The starting design is a nanobody that sits on a zinc finger ZPR1-type domain-containing protein from Candidatus Marsarchaeota.

Target: MIDGIEVESWSTEEICPTCGLKGLELRHLVYKKDEGFELFIQVCPKCGFKEHEFMDVLQRGYVKYTIHVKRAEDYNTLIYRSPSGLITIPELGIEITPTSRTLPRITTIEGFMTEIRDRLLALFSPEEINSKIEKLNEALKGKLPITFVLEDKSGSSWVKPKEGTLVEKIR

Starting nanobody: QVQLQESGGGLVQPGGSLRLSCAASGTTIAYYFLGWYRQAPGKERELVASISSEGFSNYAESVEGRFTISRDNVKNTLYLQMNSLKPEDTAMYYCRDFTTDSWGQGTQVTVSS

Predicted starting complex, target first:
Amino acid sequence: MIDGIEVESWSTEEICPTCGLKGLELRHLVYKKDEGFELFIQVCPKCGFKEHEFMDVLQRGYVKYTIHVKRAEDYNTLIYRSPSGLITIPELGIEITPTSRTLPRITTIEGFMTEIRDRLLALFSPEEINSKIEKLNEALKGKLPITFVLEDKSGSSWVKPKEGTLVEKIR
Amino acid sequence: QVQLQESGGGLVQPGGSLRLSCAASGTTIAYYFLGWYRQAPGKERELVASISSEGFSNYAESVEGRFTISRDNVKNTLYLQMNSLKPEDTAMYYCRDFTTDSWGQGTQVTVSS
């Protein structure tokens, strides 16, 4: 059990897409305190394959989290973005709108920021994007405060901040 | 192959709003990486906003918080909603399909003081 998260596991008859082993393990992560969450994760017990961030089975109505990222610890804030989660970082001019192909994702703000940087570098020439990459790198070094906004019409997304991290929530 | 046509430009006062449209023909834009660029007289063409097939939008610092890029797959149209317009936004605006590297002909936006 991790910080009030209950984990249940059982074998399935699903076949691992990486190694072919029949018997993927399904893990159910439940946090029932306050707003709560439920996630399903598939894990291969042989090769370690993981299918992360399963669909939340509960509809909870609109939610908006505004996370003020100023300190190094704030970047360790854990985020679950459901398939309907909208991410906005106004200081960096970034918006990630959900589509039919959006996969559920759990990672830290640092993890999301690093992915955003990698996406920008893959999509644009250096001349088009250098100033934004510099701002993003300054933010990751703690030199530029940012606002990380997560909105979700389904209400399935959640945020688990570190101590002292300022988070505003509207439900 | 894809043909892009901008519209919605015009003359507007500072603080006003305009909505640019880029109609696509010859294919659906639902799976395309698209963007808006602008070029003011005597300046280099600059990226204003982009949107990927996966919904990732990127805005230039000069327009963040004021402009919104969006796509309507039913109408096969890319949009740029421009709010709180400033004289510095005066430029010819172009839509671009990054997938085919196609450009529209442009639509003029003029913000007069």
């Amino acid at each position: 059990m991790i910080d009030g998260i209950e984990v249940e596991s059982w074998s399935t008859e699903e076949i691992c897409p990486t190694c072919g082993l029949k018997g993927l393990e399904l893990r159910h992560l439940v946090y029932k305190k306050d707003e709560g969450f439920e996630l399903f994760i598939q894990v291969c017990p042989k090769c370690g394959f993981k299918e992360h961030e399963f669909m939340d089975v509960l509809q909870r109505g609109y939610v908006k989290y505004t996370i003020h990222v100023k300190r190094a610890e704030d970047y360790n804030t854990l985020i679950y973005r459901s398939p309907s989660g909208l991410i906005t970082i106004p200081e960096l001019g970034i918006e990630i709108t959900p589509t039919s192909r959006t996969l559920p994702r759990i990672t830290t703000i640092e993890g999301f920021m690093t992915e955003i940087r990698d996406r920008l570098l893959a999509l644009f020439s250096p001349e088009e994007i250098n100033s934004k990459i510099e701002k993003l790198n300054e933010a990751l070094k703690g030199k530029l405060p940012i606002t990380f906004v997560l909105e979700d019409k389904s209400g399935s997304s959640w945020v688990k901040p570190k101590e002292g991290t300022l988070v505003e929530k509207i439900r | 192959q894809v043909q892009l046509q901008e519209s919605g430009g015009g003359l507007v006062q500072p603080g006003g709003s305009l909505r640019l449209s880029c109609a696509a023909s010859g294919t659906t834009i639902a799976y395309y990486f698209l963007g808006w660029y602008r070029q003011a007289p005597g300046k280099e063409r600059e990226l204003v906003a982009s949107i990927s097939s996966e919904g990732f939008s990127n805005y230039a610092e000069s327009v963040e918080g004021r402009f919104t890029i969006s796509r309507d797959n039913v109408k096969n149209t890319l949009y740029l909603q421009m709010n709180s317009l400033k004289p510095e936004d005066t430029a010819m605006y172009y839509c671009r399909d990054f997938t085919t590297d196609s450009w529209g002909q442009g639509t003029q936006v003029t913000v007069s003081s």

Residues are numbered sequentially along each chain, not by an antibody scheme. Every structure and binding outcome here comes from computation, with nothing measured.

The binder's CDR2 loop runs along a target strand, making backbone hydrogen bonds to Gly93, Glu95 and Thr97, and tucks its Phe56 between that strand and a helix. Binder Phe33, Leu47 and Phe98 gather around target Phe124, while salt bridges reach target Arg119, Glu128 and Lys135. Each mutant is built on and compared with the incumbent, the best design so far.

## Position 31, asparagine

Binder Tyr31, in CDR1, has no steady target contact. What happens on changing tyrosine 31 to asparagine?

Prediction: Computed affinity is lower, and the mutant cannot be placed reliably on the target. The contacts do not explain why.

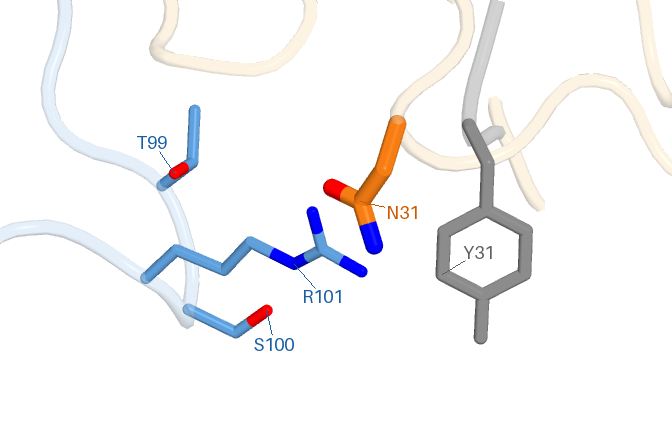
Tyrosine 31 to asparagine near target Thr99, Ser100 and Arg101, with the old side chain gray, the new one orange and the target blue. The close-ups each come from a single predicted structure, whose polar contacts are dashed; the discussion ignores those that don't recur across predictions.

## Position 56, tyrosine

Binder Phe56 nestles among target Ile94, Ile96, Ile116, Arg119, Leu120 and Leu123. How does phenylalanine 56 to tyrosine fare?

Prediction: Modelled affinity falls, and no trustworthy complex emerges. This largely hydrophobic pocket probably offers the added hydroxyl neither room nor a partner.

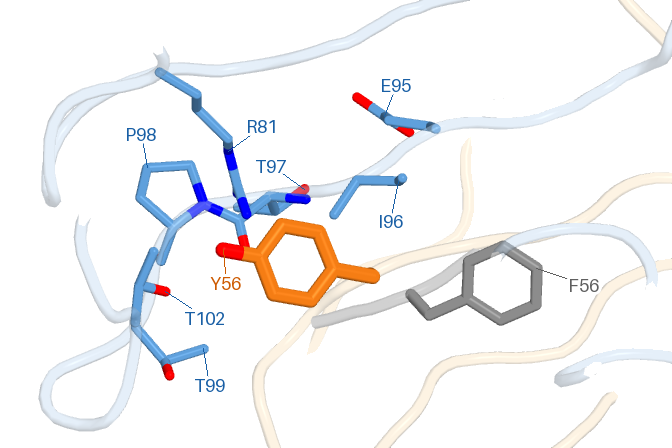
Phenylalanine 56 to tyrosine, overlaid on the earlier pose, with target Glu95, Ile96 and Thr97.

## Position 55, isoleucine

Binder Gly55, in CDR2, shares a backbone hydrogen bond with target Thr97. What follows from glycine 55 to isoleucine?

Prediction: The mutant has lower predicted affinity and an uncertain placement. A branched side chain may crowd the strand or forbid a backbone shape that glycine allows.

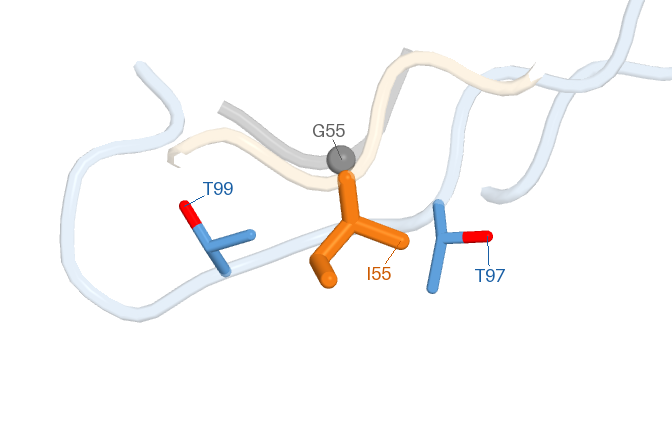
Glycine 55 to isoleucine, overlaid on the earlier pose, with target Thr97 and Thr99.

## Position 55, asparagine

At the same backbone contact with target Thr97, what does glycine 55 to asparagine do?

Prediction: Again computed affinity is lower, with no dependable pose. Asparagine tolerates many glycine-like turns, so the obstacle may be having a side chain at all.

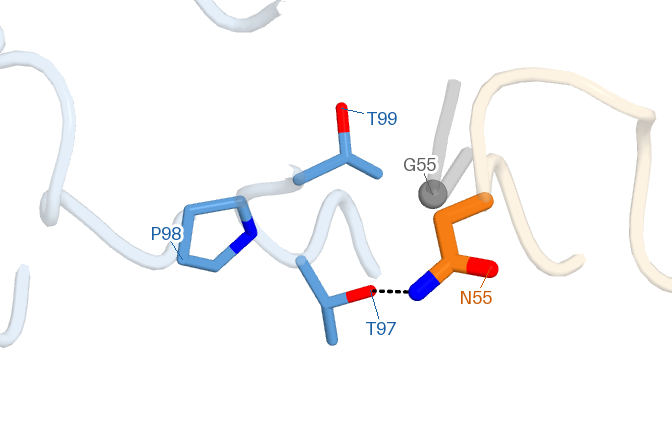
Glycine 55 to asparagine, with target Thr97, Pro98 and Thr99.

## Position 57, alanine

Binder Ser57, in CDR2, rests against target Glu95 and pairs with its backbone. What is the effect of serine 57 to alanine?

Prediction: Predicted affinity drops, and the binding arrangement becomes unclear. Alanine can still form backbone bonds, but perhaps offers too little to the acidic side chain opposite.

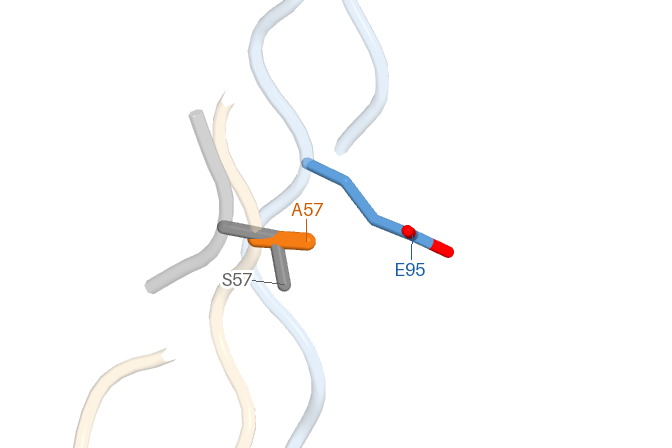
Serine 57 to alanine, overlaid on the earlier pose, with target Glu95.

## Position 58, histidine

Binder Asn58, in CDR2, touches target Leu120 and Lys132 and hydrogen-bonds to the lysine. How does asparagine 58 to histidine compare?

Prediction: It gives lower modelled affinity and no convincing fit. The ring may be too bulky where the amide fitted.

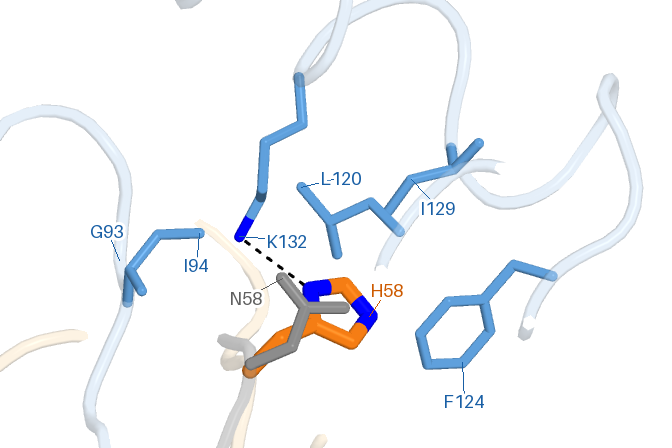
Asparagine 58 to histidine, with target Ile94, Leu120 and Lys132.

## Position 57, lysine

Returning to binder Ser57 and its contact with target Glu95, what comes of serine 57 to lysine?

Prediction: Predicted affinity is much higher, and this mutant becomes the incumbent. Lys57 keeps the backbone bond and packing and adds a salt bridge to Glu95, the likely source of the gain. Elsewhere, binder Tyr59 loses its hydrogen bond to Glu95, and binder Glu64 now touches target Pro90.

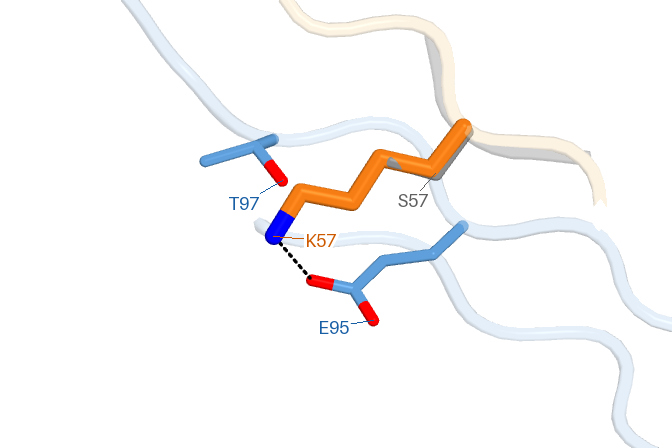
Serine 57 to lysine, with target Glu95 and Thr97.

## Position 98, tryptophan

Binder Phe98, in CDR3, leans on target Phe124. What does phenylalanine 98 to tryptophan bring?

Prediction: Computed affinity is far lower than that of the Lys57 incumbent. Trp98 still meets Phe124, so the contacts leave the loss unexplained.

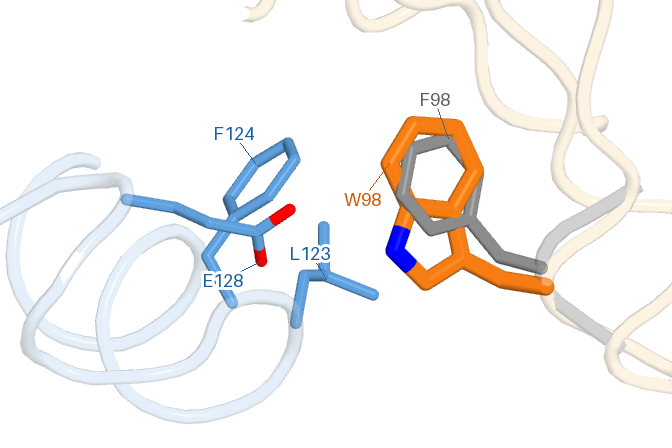
Phenylalanine 98 to tryptophan, with target Leu123, Phe124 and Glu128.

## Position 54, tyrosine

Binder Glu54, in CDR2, forms a salt bridge with target Arg119. What happens with glutamate 54 to tyrosine?

Prediction: Modelled affinity falls sharply, and the pose is in doubt. A neutral ring cannot make the salt bridge, which probably matters here.

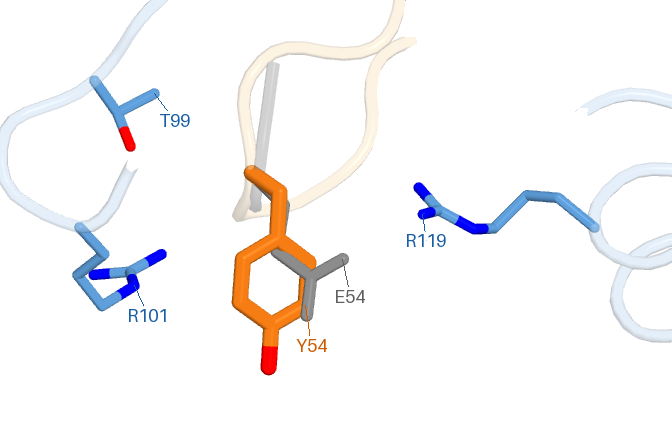
Glutamate 54 to tyrosine, overlaid on the earlier pose, with target Thr99, Arg101 and Arg119.

## Position 59, phenylalanine

Binder Tyr59, in CDR2, lies against target Gly93, and its backbone hydrogen-bonds to Gly93 and Lys132. How does tyrosine 59 to phenylalanine fare?

Prediction: Predicted affinity is essentially unchanged, and the incumbent stays. Phe59 keeps all these contacts. The hydroxyl seems dispensable, consistent with the bond to target Glu95 having already gone.

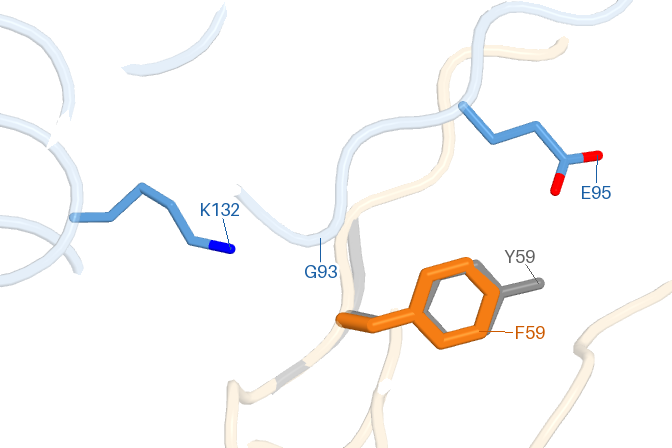
Tyrosine 59 to phenylalanine, with target Gly93, Glu95 and Lys132.

## Position 56, valine

Binder Phe56 occupies the pocket between target Ile94 and Ile96 and the helix bearing Leu120. What results from phenylalanine 56 to valine?

Prediction: The result is much lower computed affinity, without a credible complex. Valine is hydrophobic but presumably too short to fill the pocket. Taken with tyrosine, this suggests that both size and polarity count.

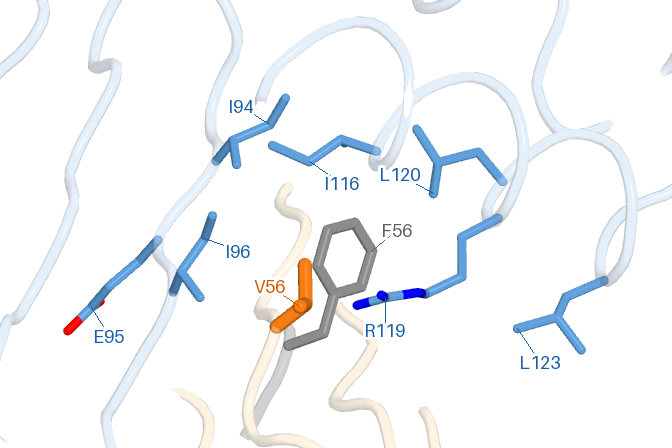
Phenylalanine 56 to valine, with target Ile94, Ile96, Ile116, Arg119, Leu120 and Leu123.

## Position 33, tryptophan

Binder Phe33, in CDR1, contacts target Leu123 and Phe124. What is the effect of phenylalanine 33 to tryptophan?

Prediction: Affinity is predicted to be far lower. Trp33 keeps both contacts and reaches target Arg119, and binder Tyr31, Tyr37 and Ser50 also gain contacts. However, binder Phe56 loses touch with target Arg119 and Leu123, and binder Asn58 with target Ile94. The larger ring may unseat CDR2, costing more than it adds.

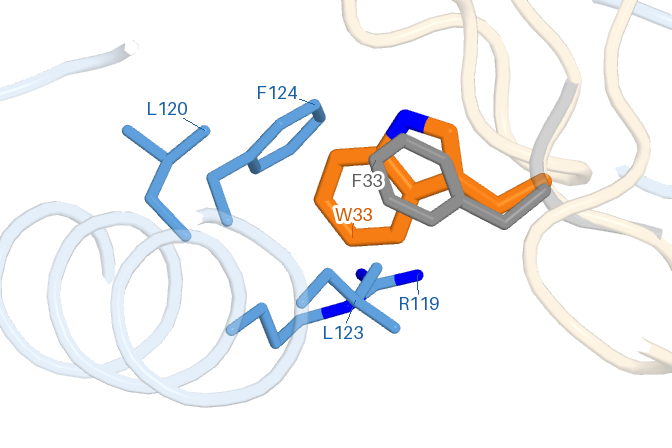
Phenylalanine 33 to tryptophan, the old binder overlaid on the new pose, with target Arg119, Leu123 and Phe124.

## Position 58, serine

In the incumbent, binder Asn58 fits against target Ile94, Leu120 and Lys132, hydrogen-bonding to the last. What does asparagine 58 to serine do?

Prediction: Modelled affinity is much lower. Ser58 only grazes those residues and target Gly93, and the hydrogen bond is gone, although binder Ser50 gains contact with target Phe124. Serine is probably too short where histidine was too large.

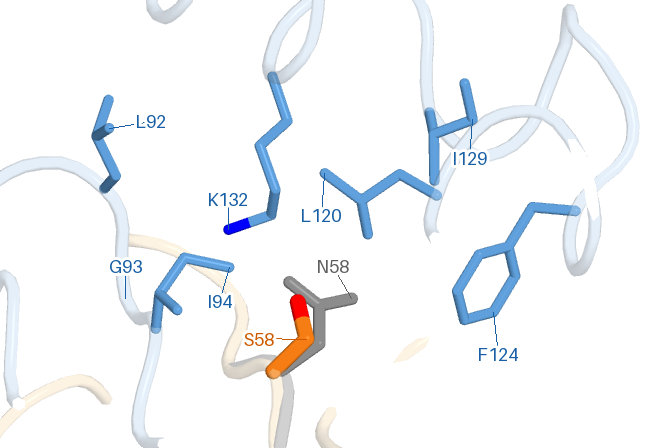
Asparagine 58 to serine, with target Gly93, Ile94, Leu120 and Lys132.

## Position 57, threonine

Binder Lys57 holds target Glu95 through a backbone bond, packing and a salt bridge. What follows from lysine 57 to threonine?

Prediction: Predicted affinity drops steeply, and no reliable placement is found. Threonine has neither lysine's charge nor its reach, which likely accounts for the loss.

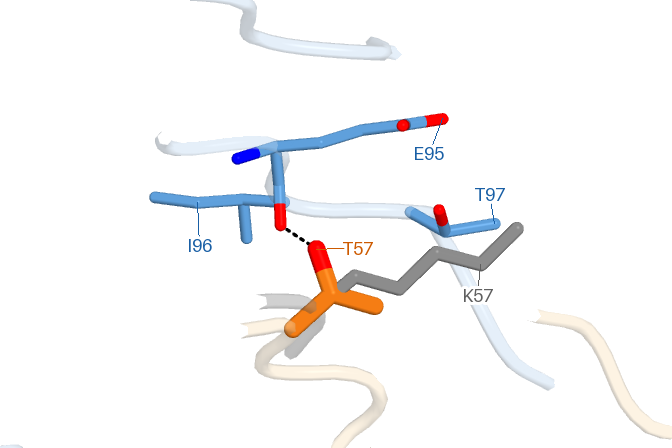
Lysine 57 to threonine, with target Glu95, Ile96 and Thr97.

## Position 57, arginine

Starting from the same salt bridge to target Glu95, how does lysine 57 to arginine compare?

Prediction: This mutant's computed affinity is far lower. Arg57 keeps the backbone bond and packing with Glu95, and it touches and hydrogen-bonds to target Thr97, but makes no salt bridge. Binder Phe56 also loses contact with target Leu123. Positive charge apparently helps only when it is positioned to pair with Glu95.

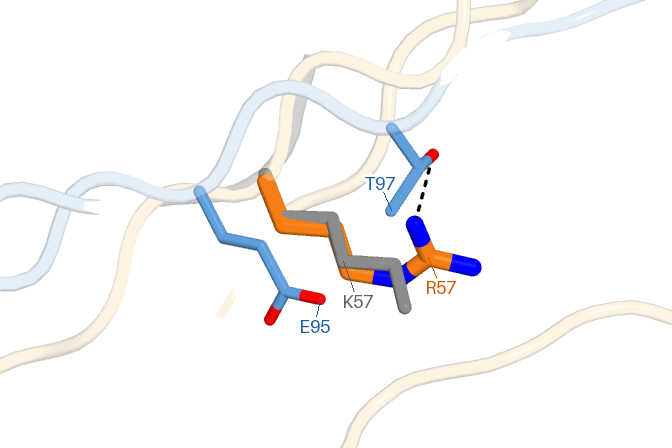
Lysine 57 to arginine, with target Glu95 and Thr97.

## Position 54, aspartate

Binder Glu54 pairs with the charge of target Arg119. What happens on changing glutamate 54 to aspartate?

Prediction: Modelled affinity is higher, making this mutant, which retains Lys57, the incumbent. Asp54 forms the same salt bridge, so the contacts alone do not explain the gain. A shorter side chain may give up less freedom on binding.

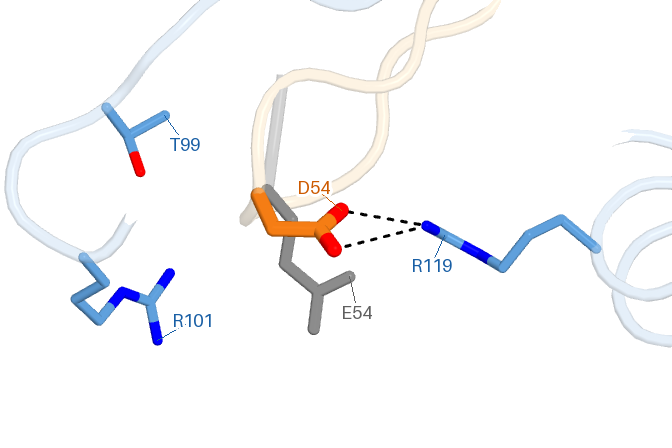
Glutamate 54 to aspartate, with target Thr99, Arg101 and Arg119.

## Position 55, proline

The backbone of binder Gly55 now hydrogen-bonds to both the backbone and side chain of target Thr97. What comes of glycine 55 to proline?

Prediction: Predicted affinity is much lower, and the pose is unresolved. Proline lacks a backbone NH and stiffens the loop. Like isoleucine and asparagine, it probably cannot match glycine's close fit.

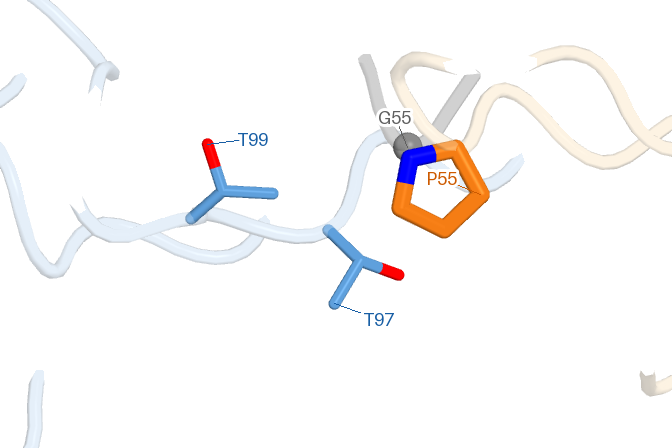
Glycine 55 to proline, with target Thr97 and Thr99.

## What the target favors

The best design carries two replacements, serine 57 to lysine and glutamate 54 to aspartate. Its predicted affinity is far higher than the starting design's, and its interface is modelled with confidence.

Final nanobody: QVQLQESGGGLVQPGGSLRLSCAASGTTIAYYFLGWYRQAPGKERELVASISSDGFKNYAESVEGRFTISRDNVKNTLYLQMNSLKPEDTAMYYCRDFTTDSWGQGTQVTVSS

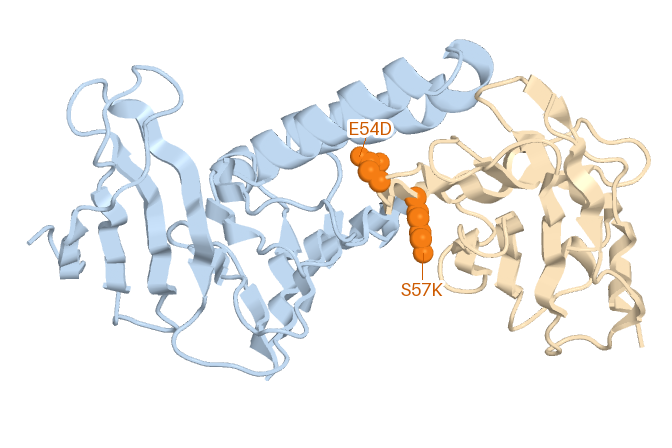
The final complex, with the target pale blue, the binder pale orange and the replaced side chains as orange spheres.

The predictions favor a binder whose CDR2 backbone pairs with the target strand from Gly93 to Thr97. Along that loop, they prefer a short acid at 54 for target Arg119, glycine at 55 beside target Thr97, and phenylalanine at 56 in the hydrophobic pocket. Lysine at 57 suits target Glu95, asparagine at 58 suits target Lys132, and either tyrosine or phenylalanine serves at 59. Around target Phe124, phenylalanine is preferred at binder positions 33 and 98. The salt bridges from binder Glu61 to target Lys135 and from binder Arg96 to target Glu128 remain in the final design but are untested.

The models disfavor tryptophan at 33 or 98, the side chains tried at 55, a smaller or more polar residue at 56, a larger or smaller one at 58, and asparagine in place of Tyr31. They also disfavor losing the salt bridge at 54 or 57, even when, as with Arg57, the charge is kept.